User: The target is a death-on-curing family toxin from a Bacillota type II toxin-antitoxin system. What site does this 91-residue minibinder face?

Target: MILYFDYLQAIKEHNNIIEQSGGLSGAKDIGKLDSVLQFIQNDYYYPTFEEKITHLVYGIAFNHPFLDGNKRSSIALGALFLKINGYDRHVVDIFLKEMENIVLITVIKKITKDELSEIIALLINELPYPEPLQLKIIEALEYYNDNFNAF

Starting binder: MRSEEFLEFLEEEYLKAYLLYGSPEDAFDELFYAMFGDEDAEVTERSVEIFRRLLKVLLEVMREARASGGGDVEALAERFKREVEEALREQ

Structure prediction before any mutation:
Amino acid sequence: MILYFDYLQAIKEHNNIIEQSGGLSGAKDIGKLDSVLQFIQNDYYYPTFEEKITHLVYGIAFNHPFLDGNKRSSIALGALFLKINGYDRHVVDIFLKEMENIVLITVIKKITKDELSEIIALLINELPYPEPLQLKIIEALEYYNDNFNAF
Amino acid sequence: MRSEEFLEFLEEEYLKAYLLYGSPEDAFDELFYAMFGDEDAEVTERSVEIFRRLLKVLLEVMREARASGGGDVEALAERFKREVEEALREQ
């Protein structure tokens, strides 16, 4: 049985992230946040845990329900979803570490939602990236560095 | 760039709050979403150049707003909006 959290718990987690590292706290659009959290519970559209966590991360990162820190919150809420569903601390720690770069290259549209889903599935099942996927991630990060890393 | 997300980012009260209290670490992602948030939007070489310029100005005005304790935040928000207007004329 998959365990879920509601938008109040999501806002609490977001607020903790903002308090720890700074930023403008709060939800811009509670309806968008609640919509993502309710929609992942629909097994017709998201039959597997992997598809559910992918839409959770993608939905927060791209629907921007918070005033600030939507990328950080998407990763943290994904990690919360893993924790409440019994994933080992080791898996959660790897997810937190790896997803920072993965969400970045998804946001700049160098990888697709389907590729994000494949990456998340591999991470939470502790499987290596196939070489074609690994090369695509490397190329996407190189594109980021060449075009955006002047800050 | 005339998307609803970008117009919301430029809304005066939100922009002033963001300049004073927004996260510089997240500024890349928040501005990028504001400019390119449509899932189908293509990111072009030209629009990336405009984004880089606007992000640089955004981070600069955020730093200046905080250094002044908010005293110039209205003028700094107007400066950022003028840079947006100039960049849009280039497209």
């Amino acid at each position: 049985m998959i365990l879920y959290f509601d938008y109040l718990q999501a806002i609490k987690e977001h607020n903790n992230i903002i308090e720890q590292s700074g930023g403008l706290s709060g939800a811009k659009d509670i309806g968008k946040l609640d919509s993502v959290l309710q929609f992942i519970q629909n097994d017709y559209y998201y039959p597997t845990f992997e598809e559910k966590i992918t839409h959770l991360v993608y939905g927060i990162a791209f629907n921007h329900p918070f005033l600030d820190g939507n990328k950080r919150s998407s990763i943290a809420l994904g990690a919360l979803f893993l924790k409440i569903n019994g994933y080992d601390r080791h898996v959660v720690d790897i997810f937190l570490k790896e997803m920072e770069n993965i969400v970045l290259i998804t946001v700049i549209k160098k990888i697709t939602k389907d590729e994000l889903s494949e990456i998340i599935a591999l991470l939470i099942n502790e499987l290596p990236y196939p070489e074609p996927l690994q090369l695509k991630i490397i190329e996407a990060l190189e594109y980021y560095n060449d075009n955006f890393n002047a800050f | 760039m005339r998307s609803e997300e970008f117009l919301e980012f430029l809304e005066e009260e939100y922009l002033k709050a963001y300049l004073l209290y927004g996260s510089p670490e997240d500024a890349f992602d928040e501005l990028f979403y504001a400019m390119f948030g449509d899932e189908d939007a293509e990111v072009t070489e030209r629009s990336v150049e405009i984004f880089r310029r606007l992000l640089k100005v955004l981070l600069e005005v955020m730093r200046e707003a905080r250094a002044s304790g908010g005293g110039d935040v209205e003028a700094l928000a107007e400066r950022f909006k003028r840079e947006v207007e100039e960049a849009l004329r280039e497209q």

Expert: The site spans helices and loops, with a charged patch around target Asp68, Lys71 and Arg72 and a hydrophobic surface around Val107, Ile108 and Phe148. All structures and binding outcomes here come from computational predictions of the complex, not from measurements. Each variant is compared with the parent, the best design so far.

User: What do D29A, V48L and L55F do?

Expert: They give a predicted loss. Binder Asp29 forms a salt bridge with target Lys71, which alanine cannot. The other replacements keep their respective contacts with target Phe148 and Phe151, so the missing charge pair is the likeliest cause.

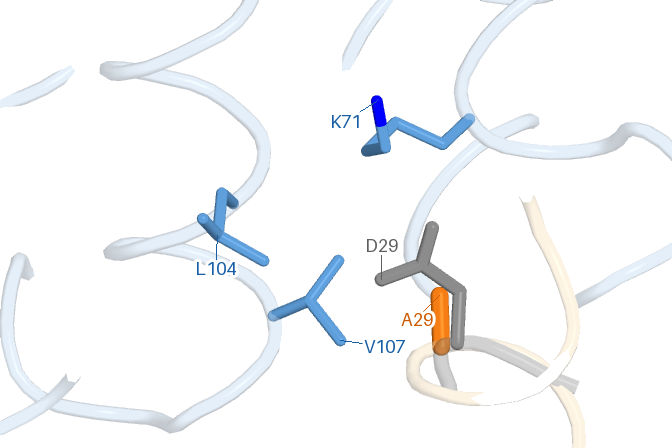
D29A is shown near target Lys71, Leu104 and Val107, with the old side chain gray, the new one orange and target residues blue. In every panel, a dashed line is a polar contact in that particular model; the text counts only contacts that most of the models share.

User: How about A17I with F28I?

Expert: This is also a predicted loss. Binder Phe28 lies against target Leu104, Ile108, Tyr144 and Phe148, whereas isoleucine reaches only Phe148. Binder position 17 meets target Leu24 either way, which points to the shrunken hydrophobic contact.

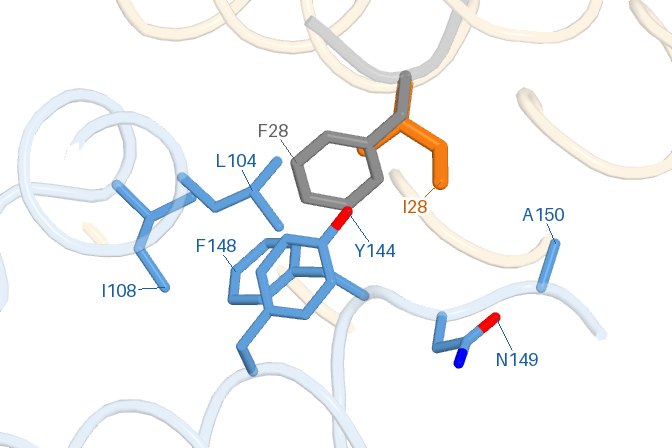
F28I is shown with target Leu104, Ile108, Tyr144 and Phe148.

User: And E30T, Y33V and R52K?

Expert: These bring a predicted gain and enter the parent. Binder Thr30 gives up glutamate's hydrogen bonds but removes a negative charge beside target Asp68. Binder Val33 still rests on target Phe62 and His64, without tyrosine's hydrogen bond, and binder Lys52 adds contact with target Phe148 and Phe151. Less repulsion and new packing may outweigh the lost bonds.

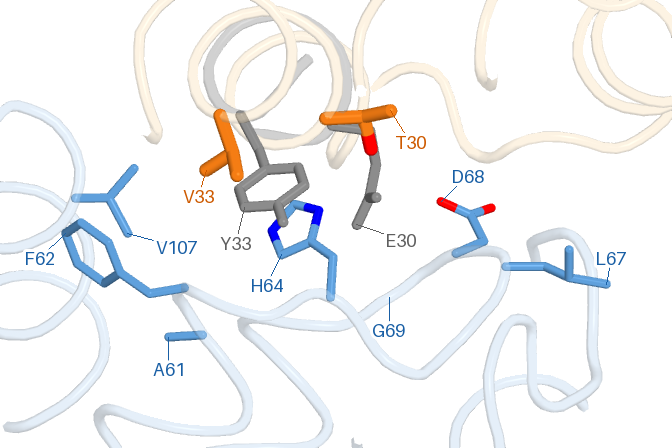
Y33V and E30T are shown with target Phe62, His64 and Asp68.

User: What happens with F51M, L55Y and K56W?

Expert: The result is a predicted loss. In the binder's fourth helix, Met51 still meets target Phe148, but Tyr55 loses leucine's packing against target Phe151, and binder Trp56 finds no lasting partner. Binder Lys52 also leaves that ring, so uncovering it may be the cost.

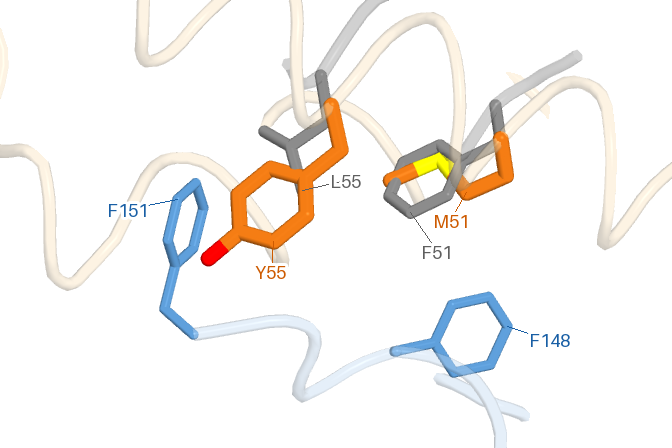
F51M and L55Y are shown beside target Phe148 and Phe151.

User: What about D29L and F36L?

Expert: Predicted binding is essentially unchanged, so the parent stays. Binder Leu29 loses the salt bridge but lies against target Lys71, Leu104 and Val107, perhaps an even trade. Binder position 36 bonds to target Lys109 through its backbone, which leucine preserves.

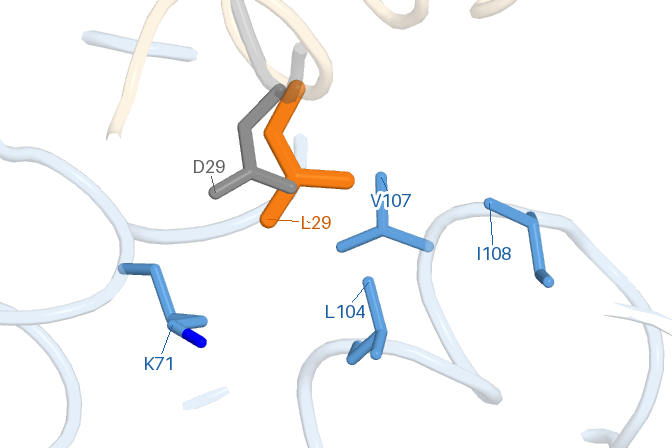
D29L is shown with target Lys71, Leu104 and Val107.

User: How do Y14V and F32M fare?

Expert: They cause a large predicted loss. Binder Tyr14 contacts target Leu24 and Leu67 and hydrogen-bonds to the latter's backbone, while the short valine makes no stable contact. Binder Met32 retains target Val107 and Ile108 and adds Leu104, making the lost tyrosine the stronger suspect.

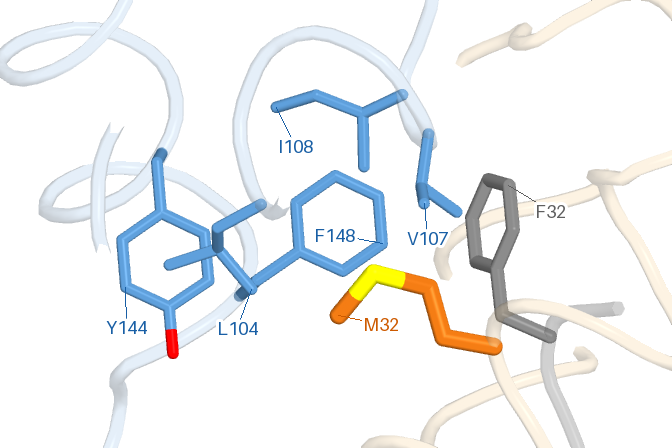
F32M is shown with target Leu104, Val107 and Ile108.

User: And T30S with V43F?

Expert: A large loss is predicted here too. Binder position 30 only grazes target His64 and Asp68 with either side chain, and binder position 43 shifts from brushing target Lys109 to brushing Ile108. Binder Ala41 loses its backbone hydrogen bond to target Lys109, but the contacts do not explain so large an effect.

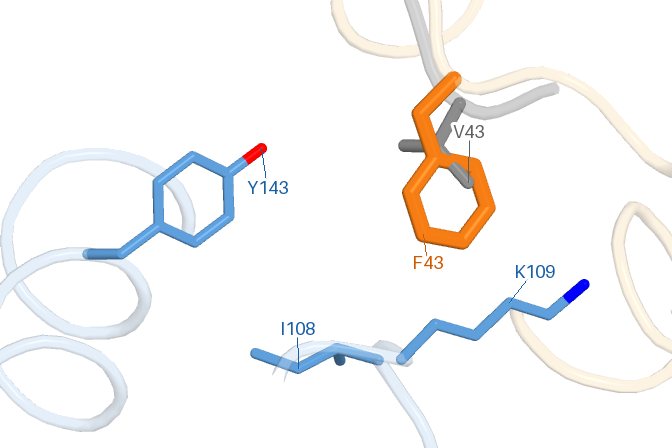
V43F is shown near target Ile108, Lys109 and Tyr143.

User: What do E5V and F32L give?

Expert: They give a predicted gain, and both are carried forward. Binder Val5 trades glutamate's salt bridge with target Lys32 for packing against Asn63 and His64, while binder Glu4 takes over the bridge. Binder Leu32 keeps target Val107 and Ile108 and adds Phe148. Either new contact could contribute.

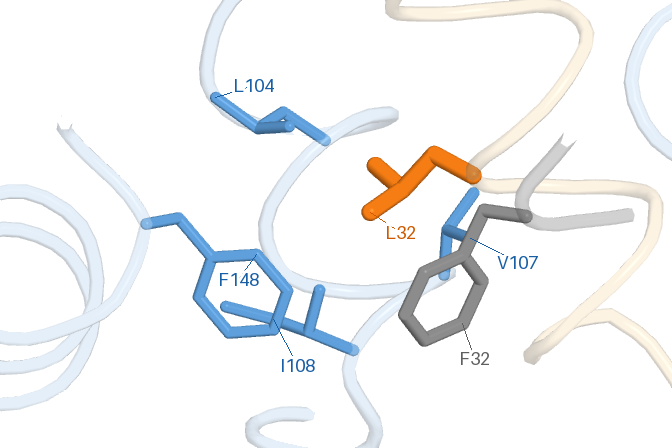
F32L is shown with target Val107, Ile108 and Phe148.

User: How about E25R, F28K and V48I?

Expert: A predicted gain makes this variant the parent. Binder Phe28, by now resting only on target Tyr144, becomes a lysine that hydrogen-bonds to target Asn149 and the Phe148 backbone. Binder Ile48 keeps valine's partners, and binder Arg25 lands near the like-charged target Arg72. The new hydrogen bonds seem the best explanation, though no replacement is isolated.

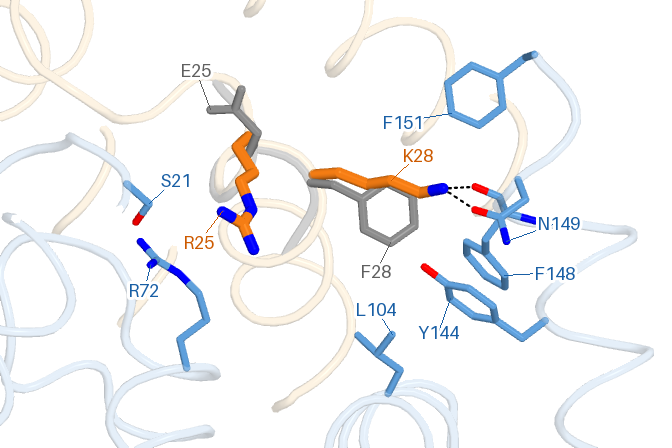
F28K and E25R are shown with target Arg72, Tyr144, Phe148 and Asn149.

User: What follows from V5L and G22I?

Expert: The pair produces a large predicted loss. Binder Leu5 keeps target His64 but loses Asn63, and the salt bridge from binder Glu4 to target Lys32 disappears. Binder Ile22 puts a hydrophobic group against target Asp68, and may also strain a loop suited to glycine.

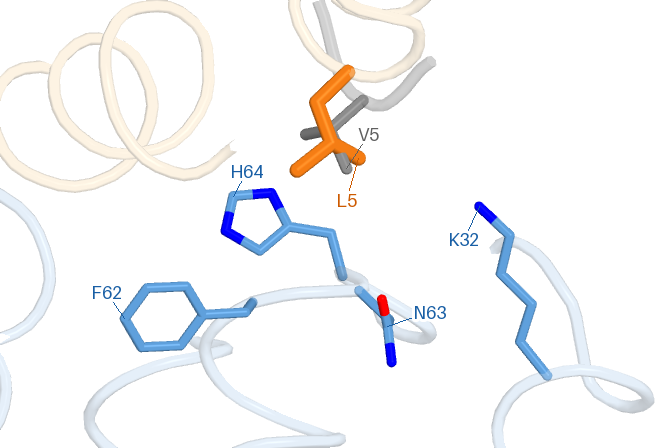
V5L is shown near target Lys32, Asn63 and His64.

User: And G22D, K28Q and L32F?

Expert: The predicted loss is again large. Binder Gln28 and Phe32 both touch more of the target, including Tyr144, but binder Asp22 places a negative charge next to target Asp68. Repulsion may contribute, although both variants replacing binder Gly22 fare badly, suggesting that its small size or flexibility matters.

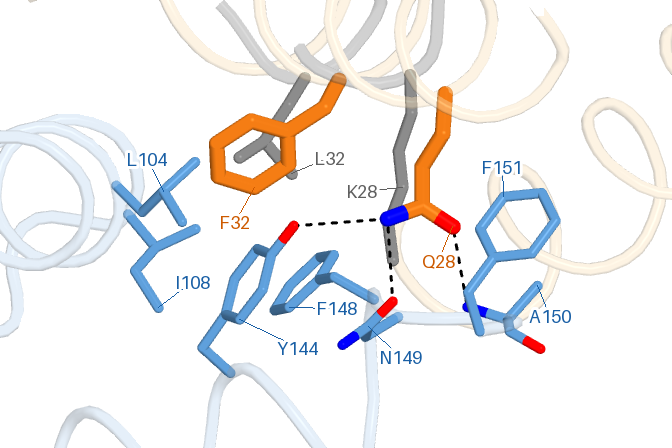
L32F and K28Q are shown with target Ile108, Tyr144, Phe148 and Asn149.

User: What about Y14Q, Y18F and K28F?

Expert: Together they bring a large predicted loss. Binder Gln14 still touches target Leu67 but lacks the bond to its backbone, and binder position 18 moves from target Leu24 to Asp68. Binder Phe28 returns to target Tyr144, giving up lysine's hydrogen bonds. Losing polar anchors in two places plausibly explains the drop.

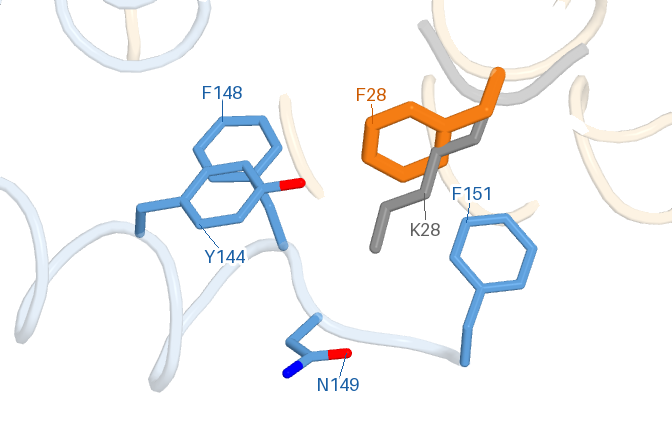
K28F is shown with target Tyr144, Phe148 and Asn149.

User: How do E8D, D29F and V33Y turn out?

Expert: They lead to a large predicted loss. The shorter binder Asp8 loses glutamate's salt bridges with target Lys28 and Lys32. Binder Phe29 packs more widely but forfeits the bridge to target Lys71. Binder Tyr33 regains its bond to the target Phe62 backbone, apparently too little to offset the missing charge pairs.

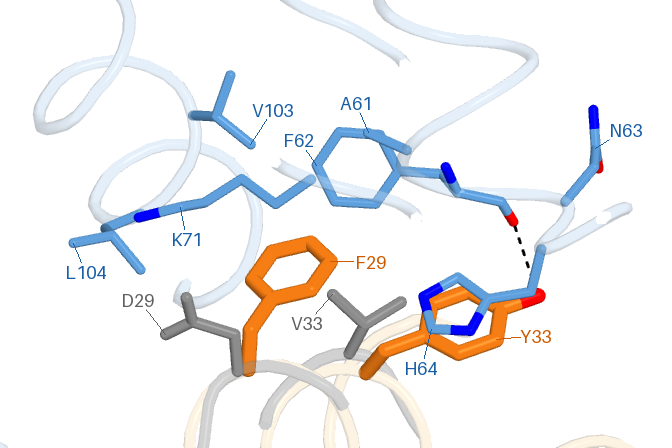
D29F and V33Y are shown with target Phe62, His64 and Lys71.

User: What happens with D29P, F36I and V43E?

Expert: A loss is predicted. Binder Pro29 cannot form a salt bridge with target Lys71 and may distort its own helix. Binder Ile36 exchanges target Val107 for Ile108 and loses the backbone bond to Lys109, while binder Glu43 abandons target Ile108. Any of these could contribute.

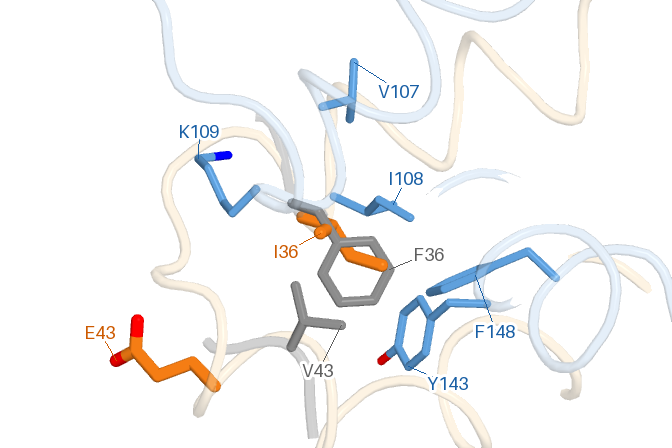
F36I and V43E are shown near target Val107, Ile108 and Lys109.

User: And A41R with V43M?

Expert: This variant shows a predicted loss. Binder Arg41, like alanine, only skims target Lys109. Binder Met43 keeps target Ile108 and reaches Phe148, but binder Phe36 loses that ring and binder Ile48 loses target Asn147. The longer methionine may crowd its neighbors.

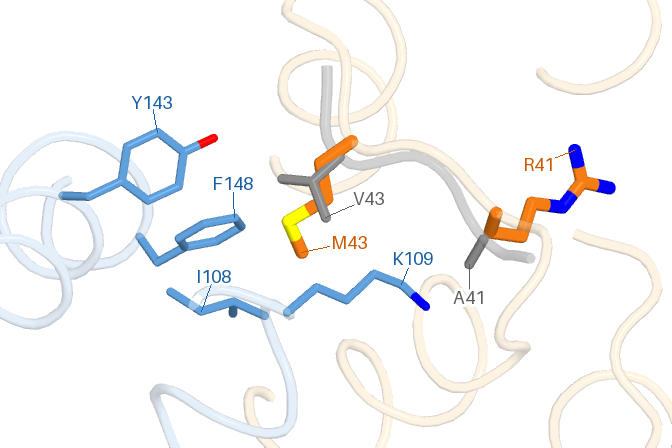
V43M and A41R are shown with target Ile108, Lys109 and Phe148.

User: What do E4V and Y18V do?

Expert: They yield a predicted loss. Binder Val4 cannot keep the salt bridge with target Lys32, and binder Val18 hardly reaches target Leu24, where tyrosine rests. Both lost contacts may matter.

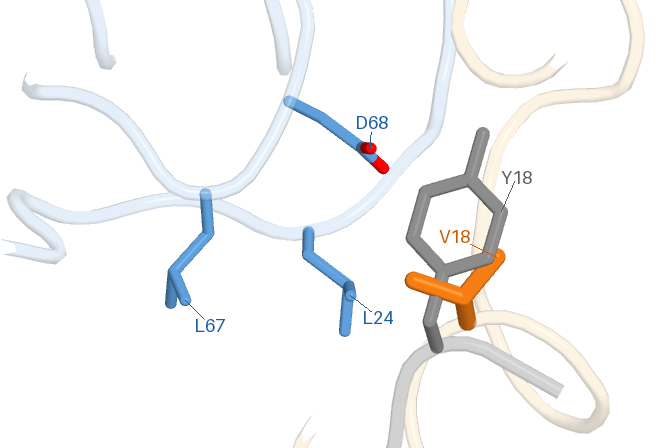
Y18V is shown near target Leu24, Leu67 and Asp68.

User: How about E8Y, Y18N and S23T?

Expert: The outcome is a predicted loss. Binder Tyr8 leans on target Lys28 without glutamate's salt bridges, and binder Asn18 makes little contact with target Leu24. Binder Thr23 meets target Gly22 but drops the backbone bond to target Asp68. The new packing probably fails to repay these losses.

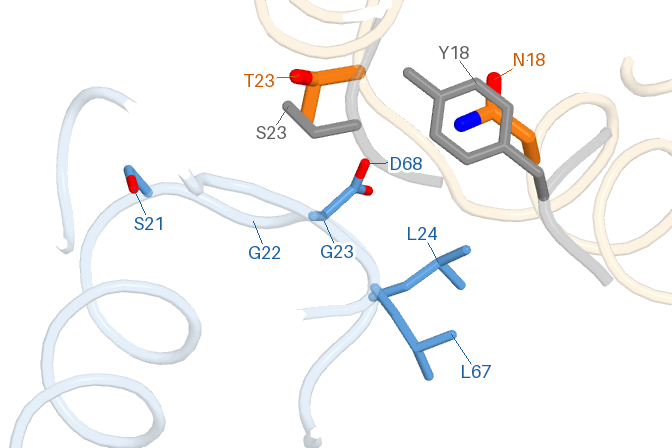
S23T and Y18N are shown with target Gly22, Leu24 and Asp68.

User: Which design is best overall?

Expert: It carries E5V, E25R, F28K, E30T, F32L, Y33V, V48I and R52K, with a large predicted gain over the start and a confidently modelled interface.

Final binder: MRSEVFLEFLEEEYLKAYLLYGSPRDAKDTLLVAMFGDEDAEVTERSIEIFKRLLKVLLEVMREARASGGGDVEALAERFKREVEEALREQ

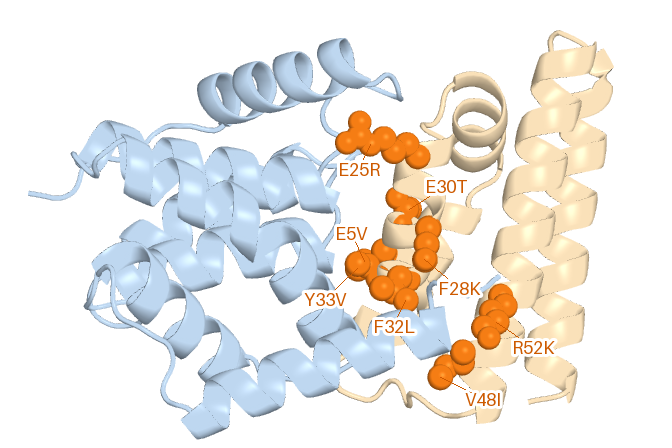
The final complex shows the target pale blue, the binder pale orange and side chains differing from the start as orange spheres.

User: What does this target want from a binder?

Expert: Because replacements come in groups, each preference is an inference. The predictions favor hydrophobic binder residues at Leu32, Val33 and Phe36 over target Phe62, Val107, Ile108 and Phe148, with binder Ile48, Phe51, Lys52 and Leu55 covering target Phe148 and Phe151. Compact valines suit binder positions 5 and 43.

Around that packing, they favor binder Tyr14 and Tyr18 at target Leu67 and Leu24, a hydrogen-bond donor such as lysine at binder position 28, and a neutral threonine at 30. Binder Glu4, Glu8, Asp26 and Asp29 pair with the target's positive charges, although leucine appears tolerated at 29.

The predictions disfavor replacing binder Gly22 or Tyr14, adding negative charge near target Asp68, enlarging binder Val43, and giving up salt bridges or backbone hydrogen bonds without compensation.